Editing an antibody Fv against a Lachnospiraceae sigma factor

The target is a sigma factor from Lachnospiraceae, possibly just one domain of it: MTKEQLGSLILDSERQLYSTAKTILFSDYDCADAIQETIVKAFSNVGTLKNDNYARTWLIRILINECYSLVRKSSKFIPLENLADRQEPESEKQRITVNCIQP

The starting Fv, with each chain numbered sequentially, is: VH: QVQLQQSGPELVRPGVSVKISCKGSGYSSSFYLIHWVKQSHAESLEWIGVIIFGIGITNYNQKFKDKATMTVDISSSTAYLELARLTSEDSAIYYCARGKLLKNAFAYWGQGTLVTVSS VL: DIVMTQTPKFLLVSAGDKVTITCKASQSVGNYATWYQQKPGQSPKLLIYYDSNRHTGVPDRFTGSGYGTDFTFTISTVQAEDLAVYFCQQTFNRPYTFGGGTKVEIK

Here is the predicted structure of the unmutated complex.
Amino acid sequence: MTKEQLGSLILDSERQLYSTAKTILFSDYDCADAIQETIVKAFSNVGTLKNDNYARTWLIRILINECYSLVRKSSKFIPLENLADRQEPESEKQRITVNCIQP
Amino acid sequence: QVQLQQSGPELVRPGVSVKISCKGSGYSSSFYLIHWVKQSHAESLEWIGVIIFGIGITNYNQKFKDKATMTVDISSSTAYLELARLTSEDSAIYYCARGKLLKNAFAYWGQGTLVTVSS
Amino acid sequence: DIVMTQTPKFLLVSAGDKVTITCKASQSVGNYATWYQQKPGQSPKLLIYYDSNRHTGVPDRFTGSGYGTDFTFTISTVQAEDLAVYFCQQTFNRPYTFGGGTKVEIK
């Protein structure tokens, strides 16, 4: 997937990105921060996407990871375990190798 | 604090082009959205389009796709709006704006660039 | 394109009056409605986003409400410094269209 194709996908996914972040984060400001970091990481790592058919799923998984990272920093630690246990992340249903997603 | 500094007023003849600049300052985010807005008079705001700063990906209001060209220069942190084949209907104040989220609210606005097209 | 029909176009009021401005969208925009204030000679300033959220530093007298197609912006007790043109905007679908504006003047 080219960076141009990724940019178009992000613009077309704005509502989904926001609605997904709102299921994890309670503050609009935290949602904006998570989405901004998602965009940065997606563009930095688009070259590692092996199958363009999974680009939207890949983008949403980066966002979910950013949301959880932000919850940990704000000392809202416990809800992450409950969310993971009750809702299997889409990343666990699809084995997409993303070399750029860091711990 | 995010600040957007636009180029100064332009007085041009019909049929020529003008290029407006919008220089960002504040935090050095690699990727953010710059919107352009036309104000023809006090009660008329029109969204021209959006450009992803960092890669130059654009989405235009269809009304402006043959009039406006948005570009970026990453090294100078500057976005540009070029207006082609100017007529008196293009006389307006042009703003750049940066959203709080991707597209949801324009929290930061440049000071505006007055373009006057005179015969 | 989503049309934002903003009413009224003009209000002449006294300080302390309640100002009510409405926007109707030609289709549902969820809660993606935004309100701006533009004082004479200034750039637009964000007041309300996502229908009812007040931007940082915006006084309590400015409120927004609505969902879907019908949105209301209110100044509970208008002040002399509130003389401005007010705009609604939808950011649900591109192009992100504005209302036609409401000029508020103070007697």

All structures and binding outcomes here are computed predictions, with no experimental measurement behind them.

The first mutant takes heavy-chain Ile57 to Val and heavy-chain Lys103 to His. The isoleucine rests against target Glu4, and the lysine only grazes target Glu14. For this mutant, predicted binding improves. Val57 lies against target Glu4 and Gly7, while His103 meets target Tyr18. A ring against the tyrosine is a plausible gain, though this comparison cannot separate the two edits. Both are kept, and this becomes the reference, meaning the best design so far.

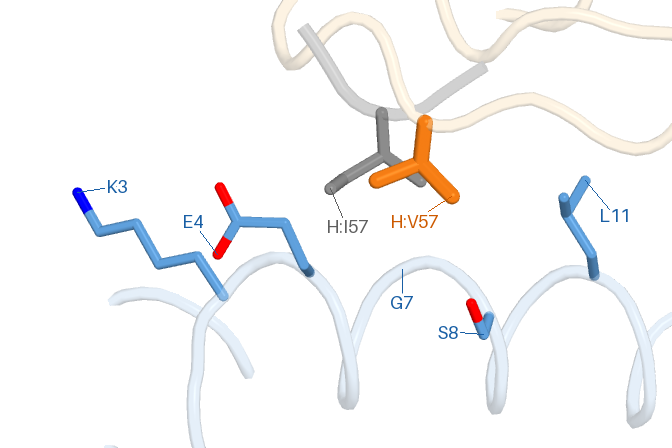
Heavy-chain Ile57 to Val, with the old side chain gray, the new one orange, and target residues including Glu4, Gly7 and Ser8 blue. Dashes in these pictures mark polar contacts in a single prediction; the text follows the consensus of the predictions, so the two can differ.

Next come heavy-chain Phe31 to Tyr and heavy-chain Leu101 to Val. The phenylalanine touches target Ile39 and Phe43, and the leucine touches target Ile35 and Ile39. With these edits, the binder is predicted to rank above the reference. Tyr31 covers target Ile39, Val40 and Phe43 and makes a backbone hydrogen bond to target Gln36. Val101 stays on target Ile35, and heavy-chain Ile55 picks up target Lys3. The pair may fit this hydrophobic helical surface better, and both edits carry forward.

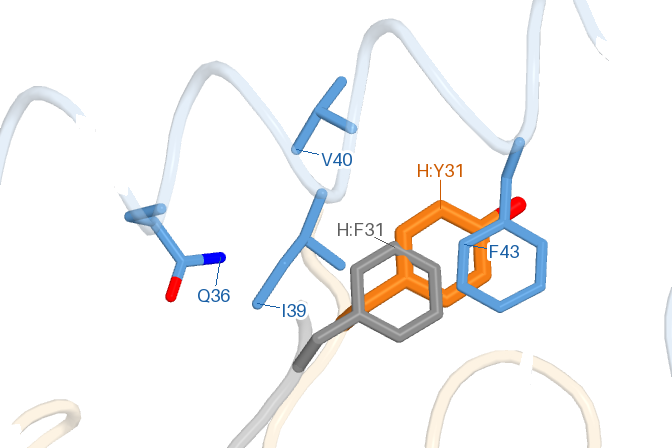
Heavy-chain Phe31 to Tyr beside target Gln36, Ile39, Val40 and Phe43.

Heavy-chain Val57 to Asn is paired with light-chain Arg94 to Asn. The valine sits on target Glu4 and Gly7. The arginine lies along target Leu11, hydrogen bonds to its backbone and forms a salt bridge with target Asp12. In sum, the prediction is a large setback. Asn57 keeps the valine's contacts and adds hydrogen bonds to target Ser8 and the Glu4 backbone, but Asn94 has no stable partner. Losing a long, positive side chain near acidic residues is a likely cost, although either edit could be responsible. Neither is kept.

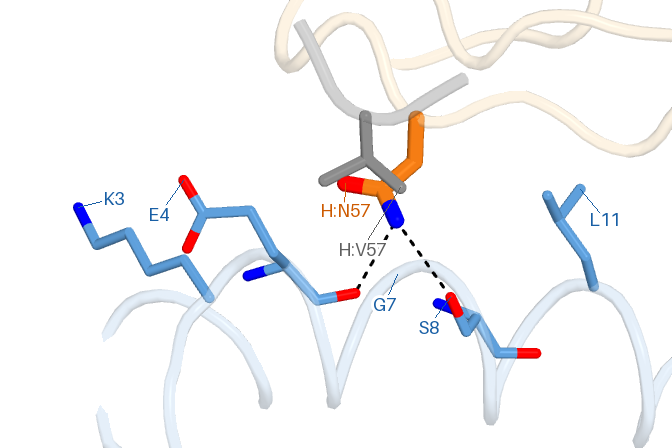
Heavy-chain Val57 to Asn near target Glu4, Gly7 and Ser8.

Heavy-chain Asn104 to Glu changes a CDR-H3 residue that hydrogen bonds to target Glu14. The computed verdict on binding is unfavorable. The new glutamate makes no lasting contact, even as heavy-chain Leu102 gains target Ile10 and Ile39. Replacing a hydrogen bond donor with a negative charge probably suits the acidic partner poorly, and Asn104 stays.

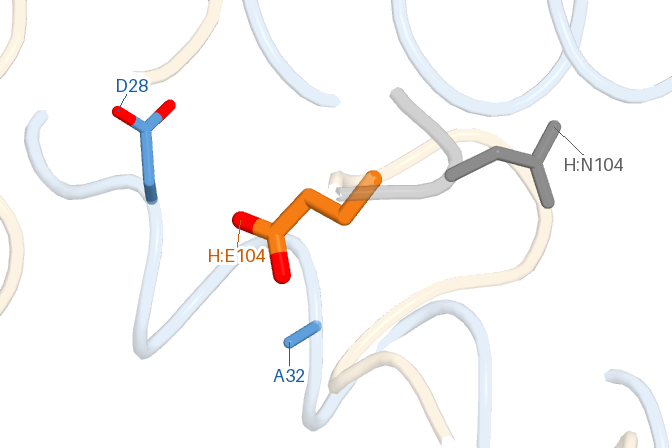
Heavy-chain Asn104 to Glu with target Asp28 and Ala32, the old binder overlaid on the new pose.

Heavy-chain His103 to Lys restores the starting residue in place of the ring on target Tyr18. In the model, this appears to impair binding. The lysine finds nothing to hold consistently, which suggests that the ring contact is useful in this version of the loop. The reference keeps His103.

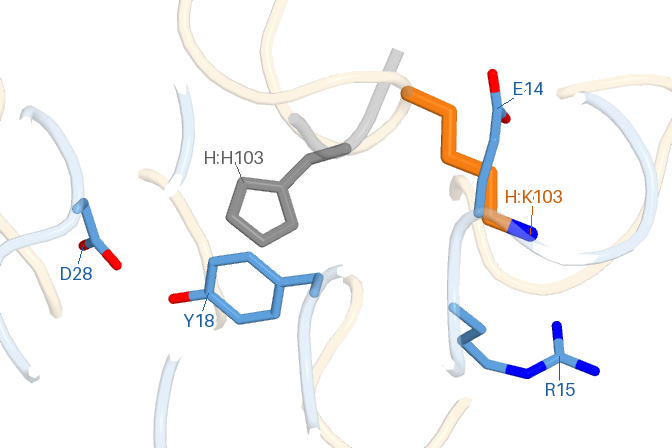
Heavy-chain His103 to Lys among target Glu14, Arg15, Tyr18 and Asp28.

The following mutant combines heavy-chain Val101 to Tyr with light-chain Tyr96 to Arg. The valine touches target Ile35, and the light-chain tyrosine hydrogen bonds to target Glu14. Together the edits have essentially no effect on predicted binding. Tyr101 lies against target Asp28 and Ala32, Arg96 forms a salt bridge with target Glu14, and heavy-chain Leu102 reaches target Ile39. These may be even trades, or one edit may offset the other. The reference is unchanged.

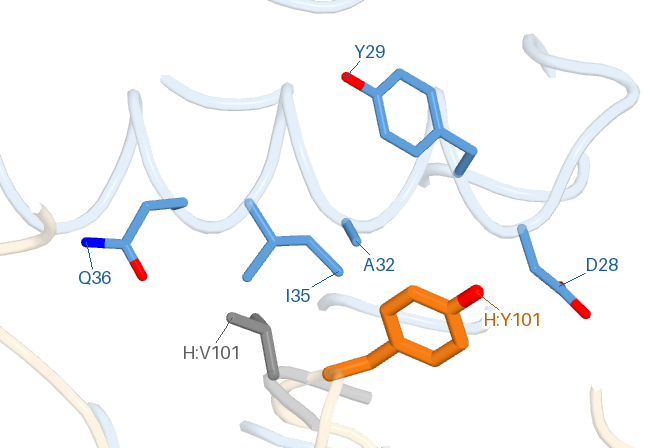
Heavy-chain Val101 to Tyr near target Asp28, Ala32 and Ile35.

Heavy-chain Tyr31 to Asn alters the CDR-H1 residue that spans target Ile39, Val40 and Phe43 and bonds through its backbone to target Gln36. For this mutant, binding is expected to deteriorate. Asn31 holds no persistent contact and the pose shifts. Heavy-chain Tyr32 and Asn104 gain contacts with target Gln36 and Glu14, respectively, while heavy-chain Ile55 leaves target Lys3 and light-chain Tyr50 leaves target Tyr18. A small polar amide probably cannot stand in for a ring on this hydrophobic patch. Tyr31 remains.

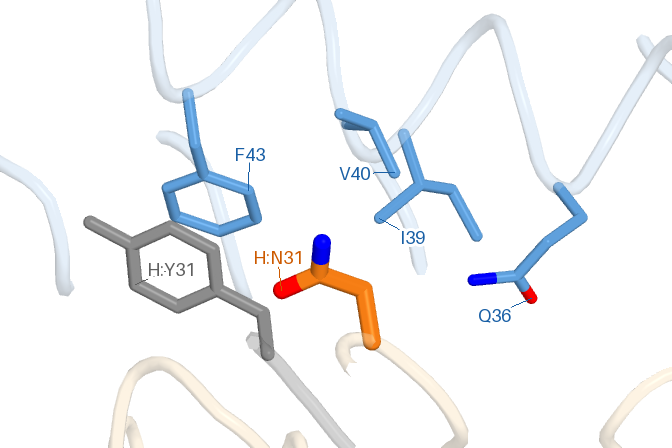
Heavy-chain Tyr31 to Asn beside target Gln36, Ile39, Val40 and Phe43.

Back in CDR-H3, heavy-chain Leu102 to Arg replaces a side chain touching target Tyr18 and Ile35. With this edit, the binder is predicted to rank far below the reference. The model cannot place the complex reliably, so there are no new contacts to interpret. One possibility is that this spot cannot accommodate something so long and charged. The edit is dropped.

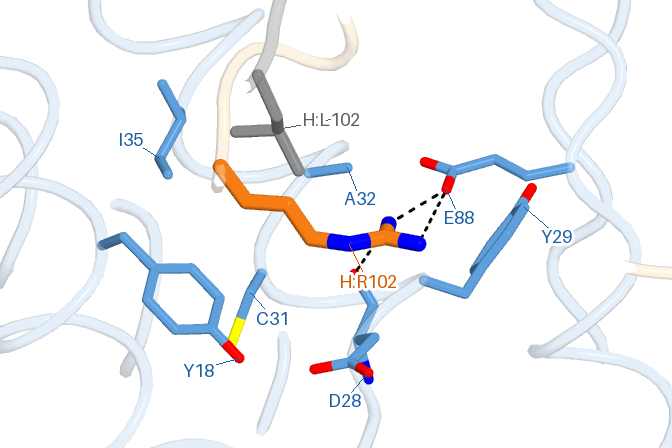
Heavy-chain Leu102 to Arg with target residues including Tyr18, Asp28, Cys31 and Ile35.

Heavy-chain Leu102 to Gly removes that same side chain from target Tyr18 and Ile35. The computed result amounts to an improvement. Glycine only brushes target Glu14 and Tyr18, but heavy-chain Val101 gains target Ile39 and light-chain Tyr32 gains target Tyr18. Less bulk or a more permissive backbone may let the neighbors settle closer, so a residue's own contacts can be a poor guide to its value. Gly102 joins the reference.

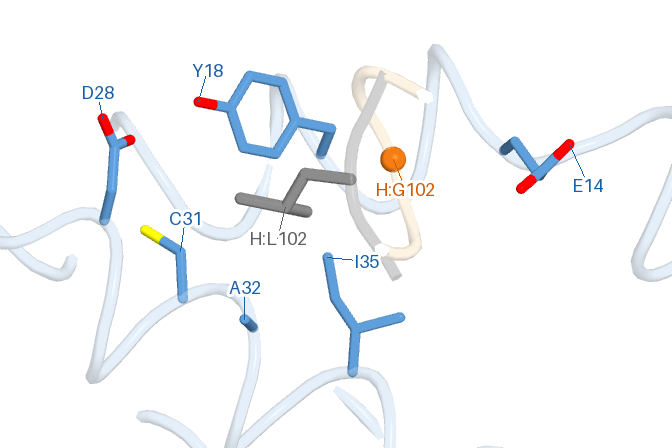
Heavy-chain Leu102 to Gly with target residues including Glu14, Tyr18 and Ile35.

Light-chain Tyr49 to Leu changes a framework residue that leans on target Asp28 and hydrogen bonds to it. Here the predicted verdict is neutral. Leucine makes no regular contact, but light-chain Tyr50 takes up target Asp28. Heavy-chain His103 trades target Tyr18 for Ala32, and heavy-chain Val101 adds target Ile10. This reshuffling may compensate for the lost bond. The reference retains Tyr49.

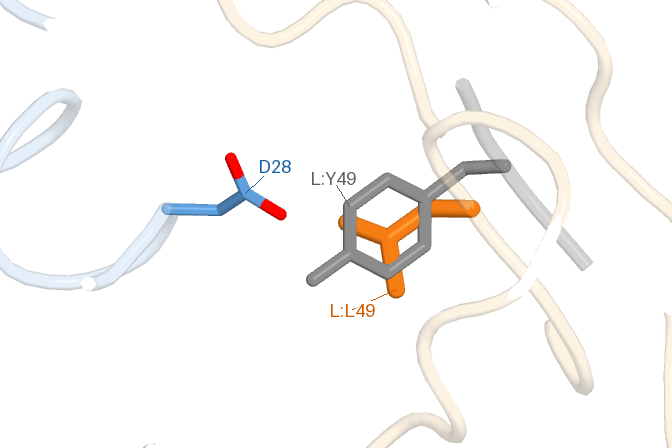
Light-chain Tyr49 to Leu beside target Asp28.

In CDR-H2, heavy-chain Val50 to Ser swaps out a residue resting on target Leu11. The edit appears to impair modelled binding. Serine does not stay in touch with the target, heavy-chain Val57 gains target Ser8, and heavy-chain Ile55 loses target Lys3. The target leucine likely prefers a nonpolar neighbor to a small hydroxyl side chain. Val50 stays.

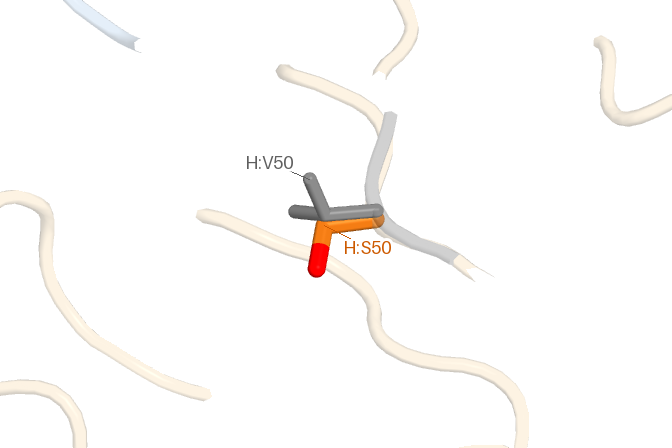
Heavy-chain Val50 to Ser, the old binder overlaid on the new pose, with no target residue close enough to draw.

In the same loop, heavy-chain Ile55 to Leu rearranges a side chain that contacts target Lys3 and Phe43. This weakens predicted binding. Leucine keeps only target Phe43, and heavy-chain Asn104 loses its hydrogen bond to target Glu14. Since the two isomers are similarly hydrophobic, the branch position probably matters to the fit. Ile55 is retained.

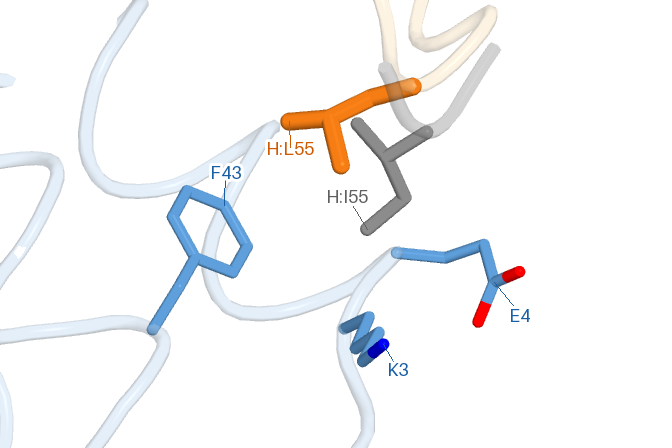
Heavy-chain Ile55 to Leu near target Lys3, Glu4 and Phe43.

Heavy-chain His103 to Lys comes up again, now next to Gly102, with the histidine still against target Tyr18. For this mutant, binding is predicted to stay about the same. Lysine again lacks a stable partner, and heavy-chain Ile55 loses target Lys3. However, heavy-chain Val101 gains target Ile10 and light-chain Tyr50 gains target Asp28, which may make up the difference. The value of histidine thus seems to depend on the surrounding loop. It remains in the reference.

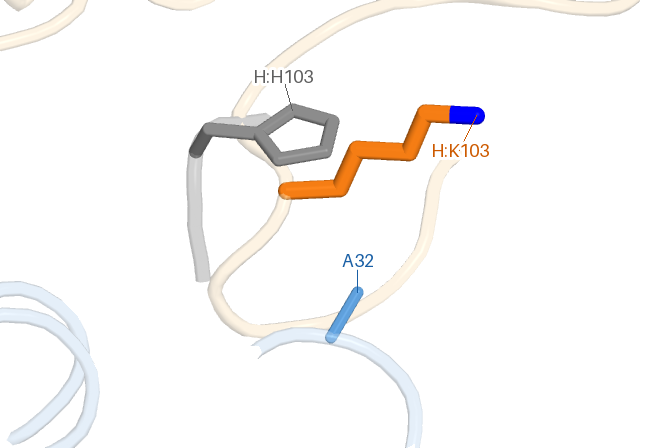
Heavy-chain His103 to Lys with target Ala32, the old binder overlaid on the new pose.

Heavy-chain Leu33 to Ile changes a CDR-H1 residue in only glancing contact with target Leu11 and Glu14. With this edit, the binder falls far below the reference in the prediction. Isoleucine does sit against target Leu11, so the contacts do not explain the drop. Branching nearer the backbone might disturb the antibody's own packing, but that is a guess. Leu33 stays.

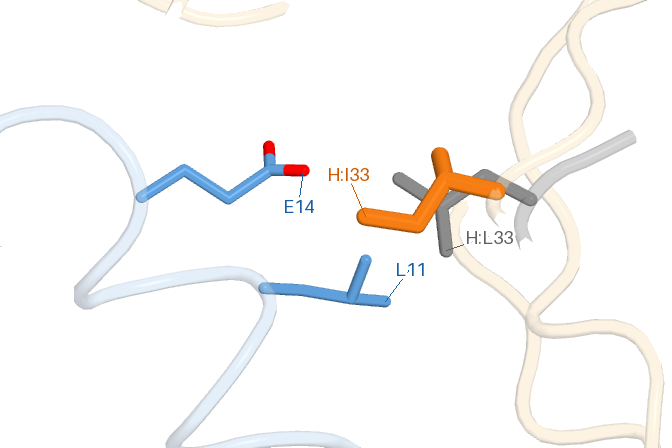
Heavy-chain Leu33 to Ile beside target Leu11 and Glu14.

Light-chain Arg94 to Lys replaces the CDR-L3 residue that lies on target Leu11, bonds to its backbone and pairs with target Asp12. Overall, the prediction is an improvement. Lysine gives up the packing but keeps the hydrogen bond to the target Leu11 backbone, and its salt bridge goes to target Glu14. The shorter side chain may place its charge more comfortably there. Lys94 is kept.

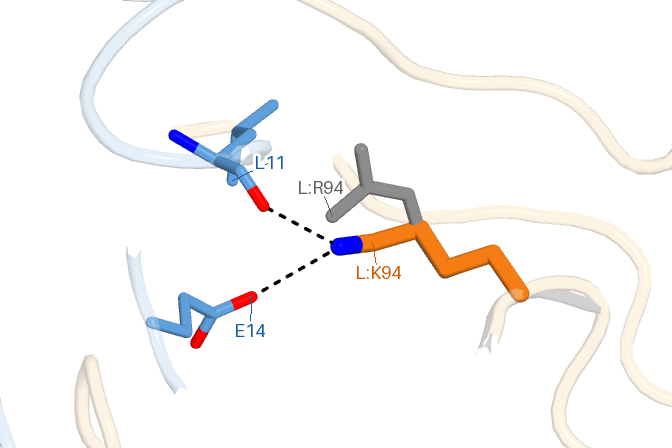
Light-chain Arg94 to Lys with target Leu11 and Glu14, the old binder overlaid on the new pose.

The best design overall carries heavy-chain Tyr31, Val57, Val101, Gly102 and His103, plus light-chain Lys94. It is predicted to bind far better than the starting Fv, with a confidently modelled interface. Its sequence is: VH: QVQLQQSGPELVRPGVSVKISCKGSGYSSSYYLIHWVKQSHAESLEWIGVIIFGIGVTNYNQKFKDKATMTVDISSSTAYLELARLTSEDSAIYYCARGKVGHNAFAYWGQGTLVTVSS VL: DIVMTQTPKFLLVSAGDKVTITCKASQSVGNYATWYQQKPGQSPKLLIYYDSNRHTGVPDRFTGSGYGTDFTFTISTVQAEDLAVYFCQQTFNKPYTFGGGTKVEIK

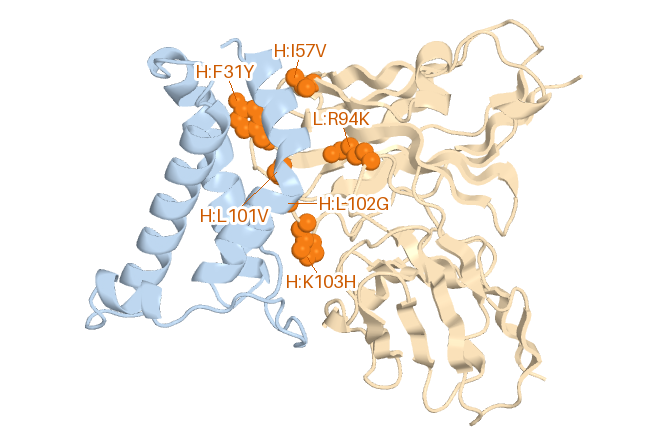
The whole final complex, with the target pale blue, the binder pale orange and side chains that differ from the start as orange spheres.

For this target, the predictions favor well-fitted nonpolar side chains on the hydrophobic helical surface. That means an aromatic ring at heavy-chain 31 over target Ile39, Val40 and Phe43, heavy-chain Val50 and Ile52 on target Leu11, and heavy-chain Ile55 on target Phe43. Valines serve at heavy-chain 57 and 101, though neither was tested alone. In CDR-H3, glycine is preferred at heavy-chain 102, and with it in place, heavy-chain His103 on target Tyr18 seems to matter less.

On the polar side, the predictions favor surrounding target Glu14 with hydrogen bond donors and positive charge, supplied by heavy-chain Asn104 and light-chain Lys94 and Tyr96. Heavy-chain Ser29 bonds to target Gln36, and light-chain Tyr32, Phe92 and Asn93 engage target Arg15, although these positions were never varied. The changes to avoid, by the same predictions, are an acid at heavy-chain 104, arginine at heavy-chain 102, small polar residues at heavy-chain 31 or 50, and probably loss of the charge at light-chain 94. Even leucine and isoleucine are not interchangeable here, as the models prefer leucine at heavy-chain 33 and isoleucine at heavy-chain 55.